The starting design is a nanobody (VHH) of 124 residues, modelled against a eukaryotic 30S ribosomal protein S16. Residues are numbered sequentially along each chain, not by an antibody scheme.

Target sequence: MVVRLRLQRFGRKALPFYRIVAANARTPRDGKCLEYLGNYNPVPHKITGEKEVQLNADRIRYWLAVGAQPSDRVAWLLAKAGIMPSRPSMLKTRKPKKEAED

Starting design: EVQLVESGGGLVQPGGSLRLSCAASGRISGINYMGWYRQAPGKGRELVAGILTWSDVTGYADSVKGRFTISRDNAKNTLYLQMNSLRPEDTAVYYCAFRDLRGLYSGGPAKEYWGQGTLVTVSS

This is the structural model for those sequences.
């Protein structure tokens, strides 16, 4: 049995949100899941500017440790949330000279 | 560029113990998951145990919980599997795997490395 960590879309067409779930790879995306792991609102909060993310880090790490395969979007989200490390070479600005002062 | 070599397999009686090693050569930067898998004759490859390298969180298949222990050394180039109370159903080829769980998001290269396997036979 191959387990994946993936997103399920919920909400209304104008106000979508996503749930992060552990699911059998053979199950349809919107089918039964093995465990609910959190939610993710891709629309930034108007006041804070931050996207709302609630994740069960302990359960996510458990599934990863037993070999679950996160989707690309979930892997990105987990790295951004600090649950798994960011890629060392992933530099958005790529300008260390600002830091060196250069 | 990472090469993985398993060792420590062999023939052992039921109830016995073995310790598997997986030595990694080359650069392992970007690897955040290390695991042991096994494949018995006529069956698919299954997870045995895994460890997350940034947190040292471990996970085990139900069939091996309490009998097997995954670990790695301080240099982080060698992965171990201590197998105790071995049973005939543990007979399989054991493989180690090193992976980057971040996958290919943003177009990065997939990094997944497997060893060639080491045979464990549990029989009287």
């Amino acid at each position: 049995m191959v387990v994946r960590l993936r997103l399920q879309r919920f909400g209304r067409k104008a106000l979508p949100f996503y749930r992060i779930v552990a699911a059998n790879a053979r199950t349809p995306r919107d089918g039964k899941c093995l465990e609910y792991l959190g939610n993710y609102n891709p629309v930034p909060h108007k006041i804070t500017g931050e996207k709302e993310v609630q994740l069960n880090a302990d359960r996510i790490r458990y599934w990863l440790a037993v070999g679950a395969q996160p989707s690309d979007r979930v892997a990105w989200l987990l790295a951004k949330a600090g649950i798994m490390p960011s890629r060392p070479s992933m530099l958005k600005t790529r300008k260390p000279k600002k830091e060196a002062e250069d | 560029e990472v090469q993985l070599v398993e060792s420590g397999g062999g023939l052992v009686q039921p109830g016995g113990s073995l310790r598997l090693s997986c030595a990694a050569s080359g650069r392992i930067s970007g690897i955040n998951y290390m695991g042991w898998y096994r494949q018995a004759p006529g069956k698919g490859r299954e997870l045995v145990a895994g460890i997350l390298t940034w947190s040292d969180v471990t996970g085990y298949a139900d069939s091996v919980k309490g009998r097997f222990t995954i670990s790695r050394d301080n240099a982080k180039n060698t992965l171990y599997l201590q197998m105790n109370s071995l049973r005939p159903e543990d007979t399989a080829v054991y493989y180690c795997a090193f992976r980057d769980l971040r996958g290919l998001y943003s177009g990065g290269p997939a990094k997944e490395y497997w060893g060639q396997g080491t045979l464990v036979t549990v029989s009287s």

In CDR1, the binder's Tyr33 lies against the target's Ala65 and Gly67 and hydrogen-bonds to the Ala65 backbone, while framework Leu47 meets the target's Val66. In CDR2, Leu52 covers the target's Arg61, Leu64 and Ala65, and Val57 also meets Arg61. The binder's Trp54 spans the target's Leu64, Met84 and Pro85 and hydrogen-bonds to the Ile83 backbone. In CDR3, Leu101, Arg102, Leu104 and Tyr105 reach the target's Leu64, Asp72, Trp76, Met84 and Ser86.

Every structure and every effect on binding here is computed, not measured. Each mutant is made from, and compared with, the best design so far, called the parent.

Y33Q replaces the binder's ring over the target's Ala65 and Gly67, and V57G removes the side chain against the target's Arg61. Would this mutant be a stronger or a weaker candidate for binding?

Weaker, the prediction says. Gln33 keeps both contacts and the hydrogen bond, but Gly57 leaves Arg61 and only grazes Ala65. Lost nonpolar surface at either position could be responsible.

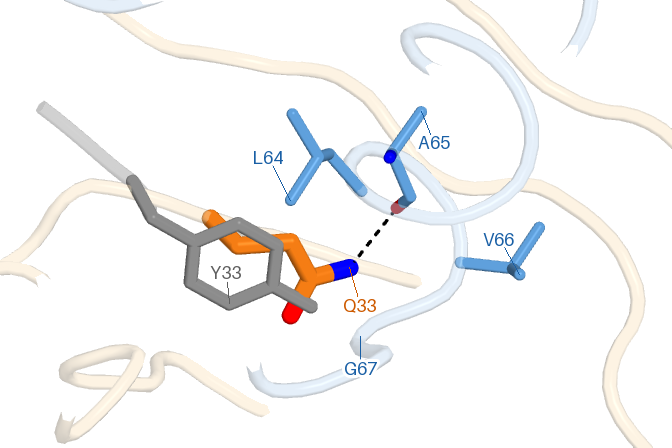
Y33Q beside the target's Leu64 to Gly67, with the old side chain gray, the new one orange and target residues blue. Here and below, any dashes link polar atoms that lie close in one sampled model; some don't hold up in repeat predictions, and the text doesn't count them.

W54S shrinks the tryptophan spanning the target's Leu64, Met84 and Pro85, and G59R enlarges a glycine that skims the target's Ala65 and Val66. If built, would this mutant beat the parent?

Probably not; it is predicted to fall far short, with no reliable placement on the target. Serine cannot cover an indole's hydrophobic patch, and arginine may crowd a close approach.

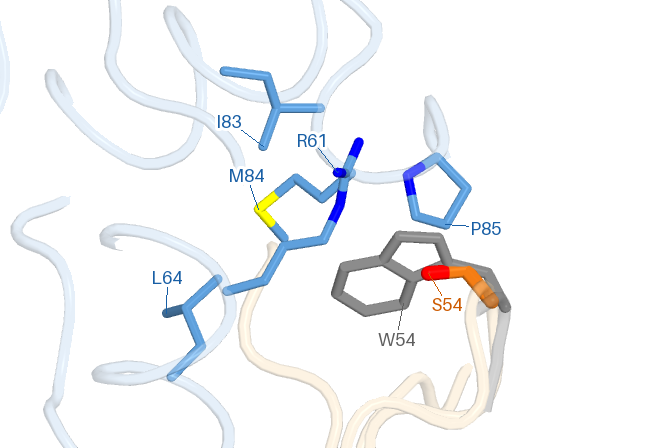
W54S laid onto the parent's pose, near the target's Leu64, Ile83, Met84 and Pro85.

The binder's Arg102 touches the target's Met84 and hydrogen-bonds to the Ser86 backbone, while Tyr105 rests on the target's Asp72 and Trp76. How would binding shift with R102S and Y105I?

It is predicted to strengthen, and this mutant becomes the parent. The pose moves, seating Ile105 against the target's Ala75, Trp76, Ala79, Met84 and Ser86, with Ser102 only brushing Ser86 and Pro88. The binder's Leu104 gains the target's Pro70, though Tyr33 loses its hydrogen bond and Leu101 leaves the target's Leu64. A compact aliphatic side chain plausibly suits this nonpolar helix face, but either substitution may contribute.

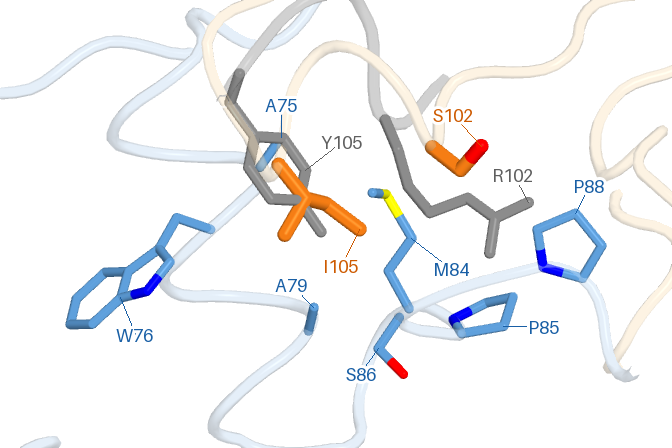
Y105I and R102S near the target's Ala75, Trp76, Ala79, Met84 and Ser86.

L104I alters the leucine on the target's Pro70 and Ala75, and I105E puts a charge on that helix face. True or false: the pair weakens binding.

True, as modelled. In a shifted pose, Ile104 keeps only Ala75 and Glu105 only Ala75 and Trp76, although the binder's Ser102 gains the target's Arg87. A carboxylate is costly to bury, and isoleucine's branching may fit less well than leucine's.

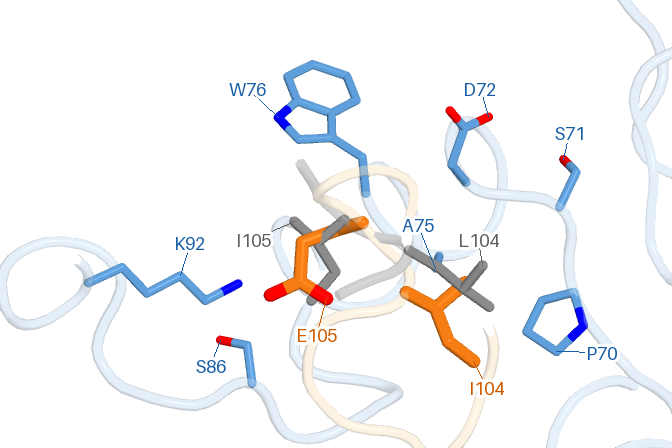
I105E and L104I beside the target's Pro70, Asp72, Ala75 and Trp76.

G50N adds a side chain where the binder just grazes the target's Ala65, and S106A changes a serine with no stable contact. Is this a stronger or a weaker candidate?

Much weaker, the model suggests, and it finds no convincing bound arrangement. Asparagine may lack room at position 50, though Ser106 could matter to the shape of CDR3.

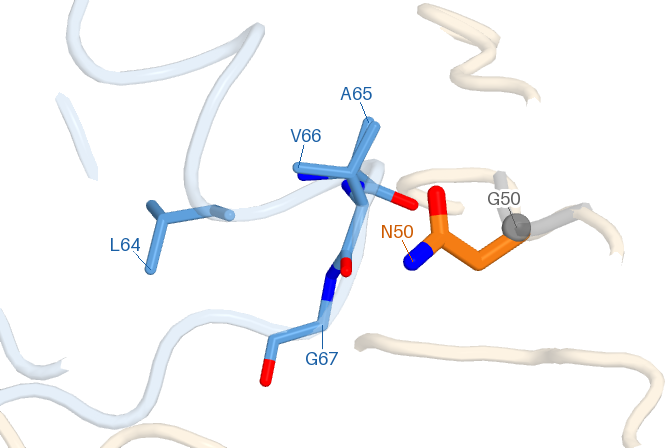
G50N laid onto the parent's pose, beside the target's Leu64 to Gly67.

G50S puts a smaller side chain at the same spot near the target's Ala65, and R99K replaces an arginine brushing the target's Gly67 and Gln69. Would this mutant outdo the parent?

Probably not; predicted binding falls far short. Ser50 hydrogen-bonds to the Ala65 backbone, but Lys99 has no lasting contact and the pose moves, parting the binder's Tyr33 from the target's Gly67 and Leu101 from the target's Met84. One hydrogen bond seems poor payment for disturbed packing.

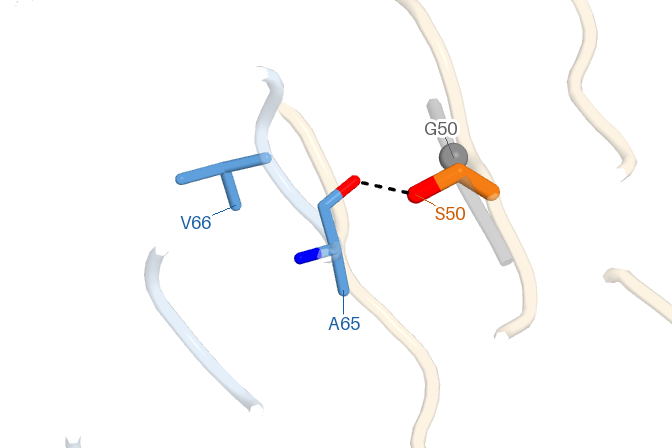
G50S next to the target's Ala65 and Val66.

L52I reshapes the leucine over the target's Arg61, Leu64 and Ala65, and G107L enlarges a glycine at the edge of the target's Asp72. What would happen to binding?

It is expected to weaken sharply. Ile52 keeps all three partners and Leu107 reaches the target's Arg87, while the binder's Ile105 loses the target's Met84 and Ser86. CDR3 may need glycine's flexibility, but the contacts hardly explain so large a drop.

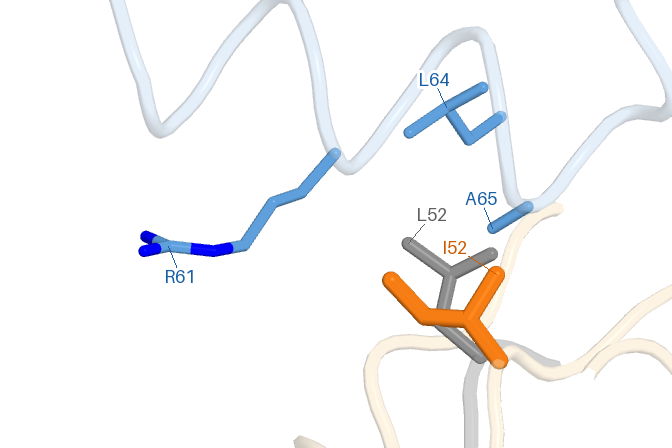
L52I against the target's Arg61, Leu64 and Ala65.

G30Y puts a ring on a glycine just touching the target's Pro88, and W54H shrinks the ring spanning the target's Leu64, Met84 and Pro85. True or false: this mutant binds more weakly.

True, in the prediction. Tyr30 finds the target's Ser86 and Arg87, but His54 holds only Pro85 and lacks the hydrogen bond to the target's Ile83. Imidazole is probably too small and polar to stand in for indole.

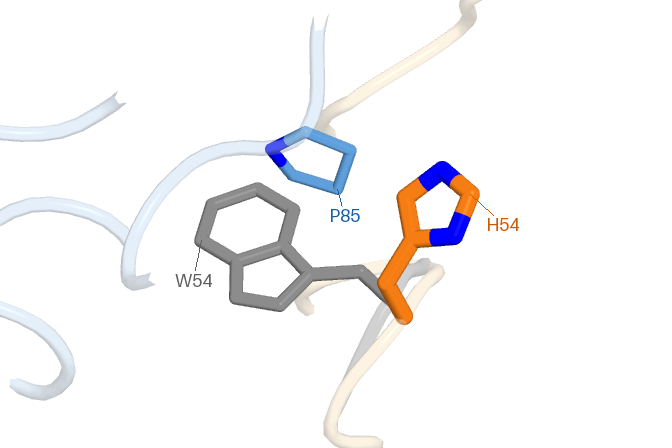
W54H beside the target's Pro85, with the parent laid onto the new pose.

Y33L swaps the ring on the target's Ala65 and Gly67 for an aliphatic chain, and G59M enlarges the glycine skimming the target's Ala65 and Val66. Does that make a stronger or a weaker candidate?

Far weaker, by computation, with no dependable docking. Both mutants with a long side chain at position 59 behave this way, which suggests crowding, although each carries another substitution.

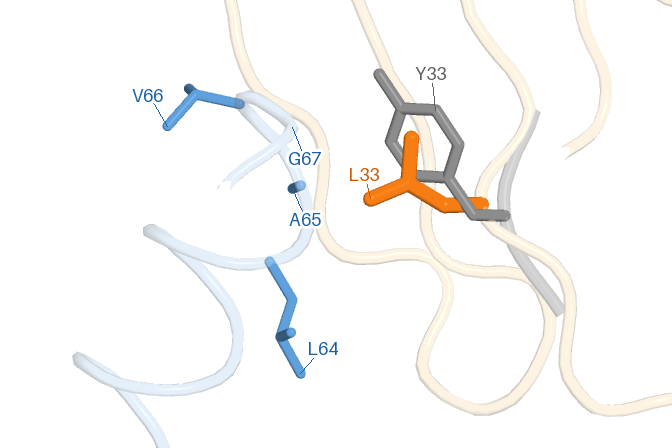
Y33L laid onto the parent's pose, near the target's Leu64 to Gly67.

G30V and I51V change binder residues that only graze the target, at Pro88 and Ala65 respectively. Assuming this mutant were built, would it beat the parent?

Probably not; they are predicted to be even, and the parent stays. Val30 makes no consistent contact and Val51 still just brushes Ala65, so presumably little is gained or lost.

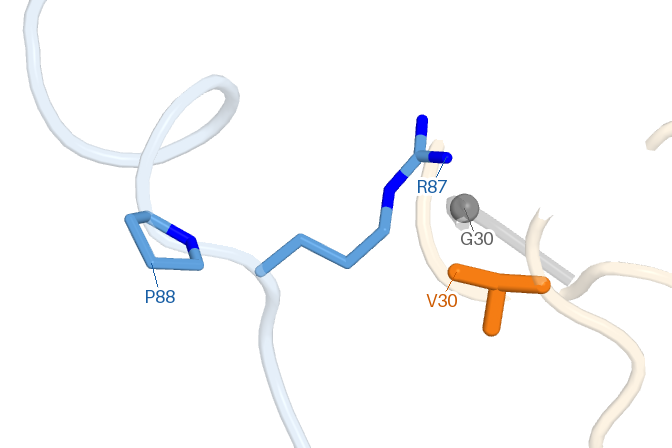
G30V near the target's Arg87 and Pro88.

G30S alters the glycine near the target's Pro88, and S102Y enlarges a serine lightly touching the target's Ser86 and Pro88. How would binding respond?

It is predicted to stay about the same, so neither is kept. Ser30 skims the target's Arg87, and Tyr102 lies along the target's Pro85, Ser86 and Arg87. Added contact on this loop does not necessarily pay.

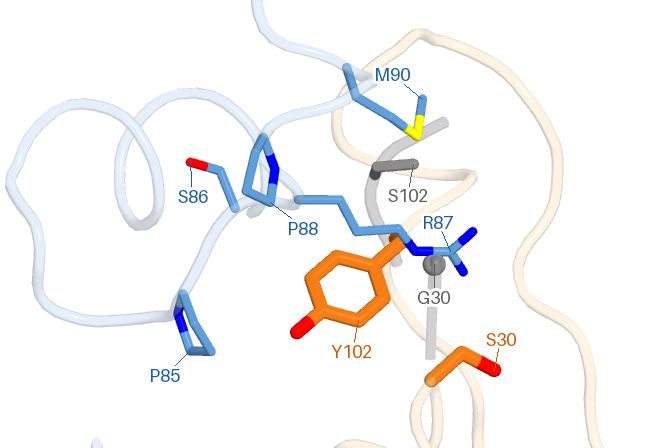
S102Y and G30S beside the target's Pro85 to Pro88.

L101K puts a charge where the binder meets the target's Met84, and L104F puts a ring where it meets the target's Pro70 and Ala75. True or false: binding becomes weaker.

True, and by a wide predicted margin. The pose shifts, leaving Lys101 only grazing the target's Arg87 and Phe104 on Ala75 and Met84. The binder's Ile105 trades the target's Ala75, Ala79 and Ser86 for Arg87. Lysine likely suits the nonpolar site poorly, and phenylalanine may displace its neighbor.

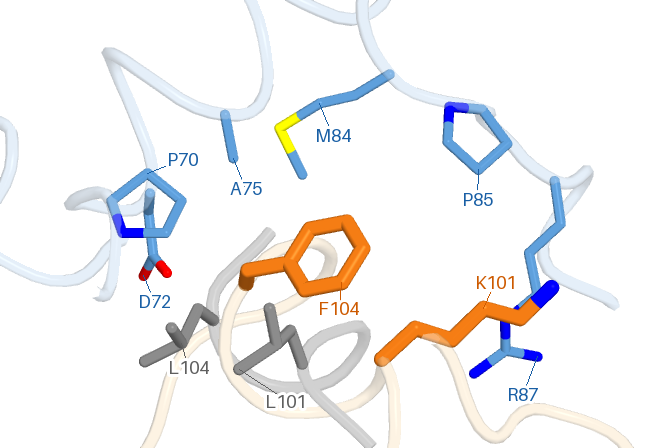
L104F and L101K near the target's Pro70, Ala75, Met84 and Arg87, with the parent laid onto the new pose.

Y33F takes the hydroxyl off the ring over the target's Ala65 and Gly67, and W54R replaces the indole on the target's Leu64, Met84 and Pro85. Is the mutant a stronger or a weaker candidate?

Much weaker, it seems, as the model cannot settle on a bound position. A flexible cation on a hydrophobic patch is the likelier cause, though the missing hydroxyl may also count.

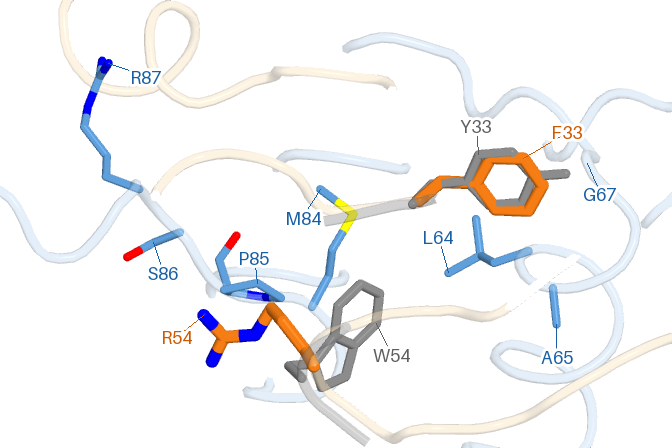
W54R and Y33F laid onto the parent's pose, near the target's Leu64, Ala65, Gly67, Met84 and Pro85.

G50T adds a branched side chain next to the target's Ala65, and D100E lengthens an aspartate that has no regular partner on the target. Would this mutant surpass the parent?

Probably not; it is computed to fall far behind, without a trustworthy pose. Crowding at position 50 would fit the asparagine and serine mutants too.

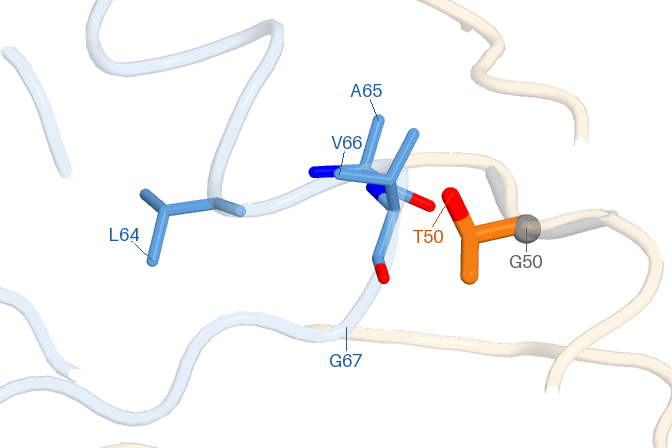
G50T laid onto the parent's pose, beside the target's Leu64 to Gly67.

D100L makes that unpartnered aspartate nonpolar, and L104I alters the leucine on the target's Pro70 and Ala75. How would binding change?

It is predicted to weaken. Leu100 still has no stable partner. In a shifted pose, Ile104 sits on the target's Asp72 and Met90 instead, and the binder's Ile105 loses the target's Ser86. Branching close to the backbone may again prevent leucine's fit.

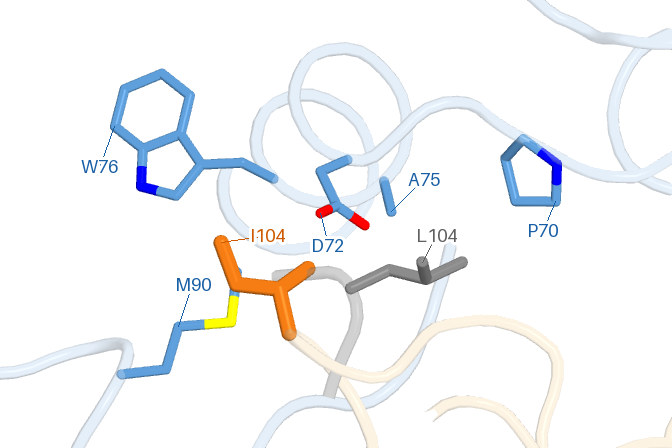
L104I among the target's Pro70, Asp72, Ala75 and Met90.

S55L enlarges a serine grazing the target's Arg61, and S102Y enlarges the one near the target's Ser86 and Pro88. True or false: the pair makes a weaker binder.

True; predicted binding drops steeply. Leu55 rests on Arg61, while Tyr102 meets the target's Met84, Pro85 and Arg87 and hydrogen-bonds to the Pro85 backbone. The pose shifts: the binder's Tyr33 regains its hydrogen bond but leaves the target's Gly67, Trp54 leaves the target's Leu64, and Leu104 cedes the target's Pro70 to Ile105. Since S102Y is tolerated alongside G30S, suspicion falls on Leu55 or the combination.

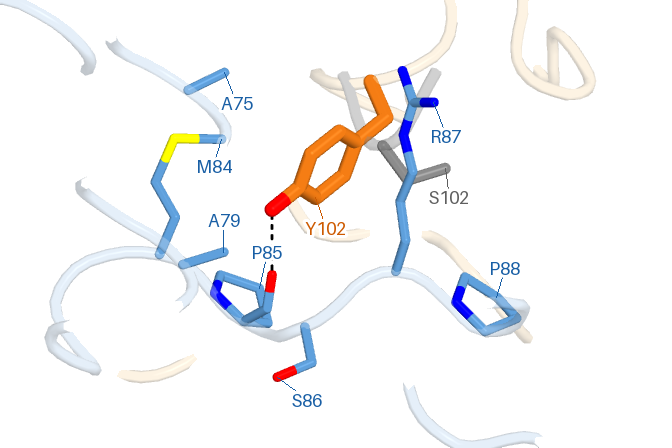
S102Y near the target's Met84, Pro85, Ser86 and Arg87.

G30E puts an acid on the glycine near the target's Pro88, and L101Y puts a ring in place of the leucine on the target's Met84. Would this be a stronger or a weaker candidate?

Stronger, the prediction says, and it becomes the parent. Glu30 forms a salt bridge with the target's Arg87, and Tyr101 spans the target's Pro70 and Met84. The binder's Tyr33 gains the target's Leu64 and Arg99 gains its Gln69, while Ile105 gives up the target's Met84 and Ser86. Charge pairing and broader hydrophobic cover could both help.

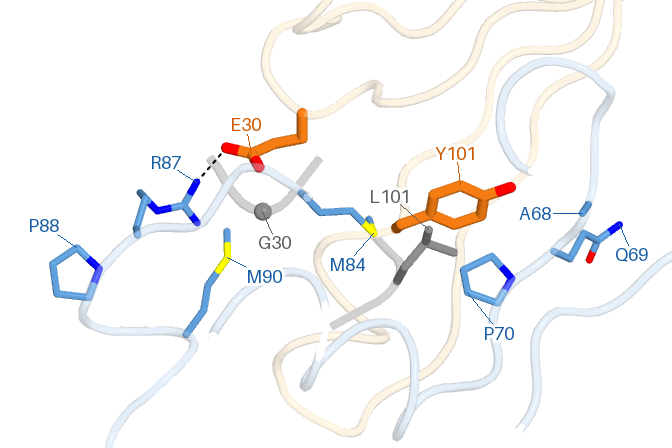
L101Y and G30E near the target's Pro70, Met84 and Arg87.

E30W replaces the glutamate paired with the target's Arg87, and L104I alters the leucine now on the target's Pro70, Asp72 and Ala75. If built, would this mutant beat the parent?

Probably not; it is expected to fall short. Trp30 lies on the target's Pro85, Arg87 and Pro88, and Ile104 on its Ala75 and Trp76. As the pose moves, the binder's Asn32 hydrogen-bonds to the Pro85 backbone, Ser102 and Ile105 lose the target's Met90, and Ile105 trades the target's Ala75 for Ser86. The lost salt bridge may matter, and Ile104 once more misses Pro70.

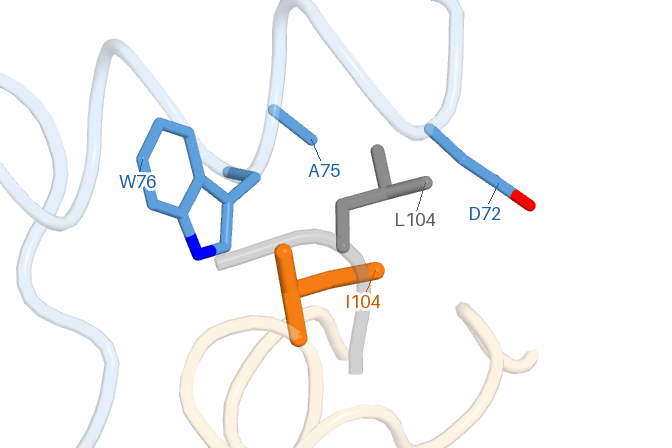
L104I beside the target's Asp72, Ala75 and Trp76, with the parent laid onto the new pose.

G50M puts a long side chain next to the target's Ala65, and L104H puts a polar ring on the target's Pro70, Asp72 and Ala75. How would binding shift?

It is predicted to weaken greatly, and no credible complex emerges. Methionine probably lacks room, and histidine may match leucine's site poorly.

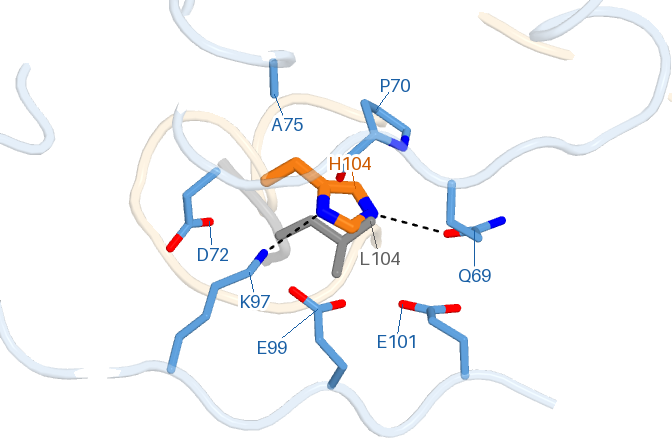
L104H near the target's Pro70, Asp72 and Ala75.

The best design overall carries G30E, L101Y, R102S and Y105I. It is predicted to bind far better than the starting design, with a confidently modelled interface.

Final design: EVQLVESGGGLVQPGGSLRLSCAASGRISEINYMGWYRQAPGKGRELVAGILTWSDVTGYADSVKGRFTISRDNAKNTLYLQMNSLRPEDTAVYYCAFRDYSGLISGGPAKEYWGQGTLVTVSS

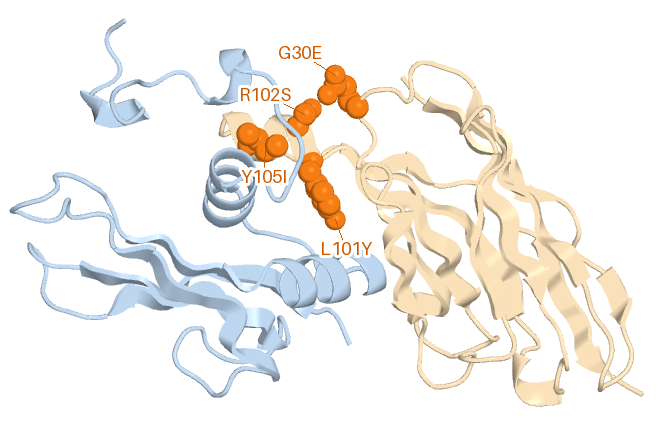
The final complex, with the target pale blue, the binder pale orange and the side chains that differ from the start as orange spheres.

The predictions favor nonpolar cover over two neighboring parts of this target, although the paired substitutions leave each position's share uncertain. Around the target's Arg61 to Gly67 they favor the binder's Tyr33, Leu47, Leu52 and Val57, with Arg99 hydrogen-bonding to the target's Gly67 backbone. Position 54 appears to need a large aromatic, Trp, to bridge the target's Leu64, Met84 and Pro85. In CDR3, they favor Tyr101 across the target's Pro70 and Met84, a small Ser102, Leu104 against the target's Pro70, Asp72 and Ala75, and a compact Ile105 on its Ala75, Ala79 and Met90. At position 30, they favor an acid to pair with the target's Arg87.

They disfavor any tested side chain at the binder's Gly50, bulk at 55, 59 or 107, small or charged replacements for Trp54, charge at 101 or 105, and even close relatives of Leu104. Extra contacts are worth little in these models when they come at the expense of the central hydrophobic packing.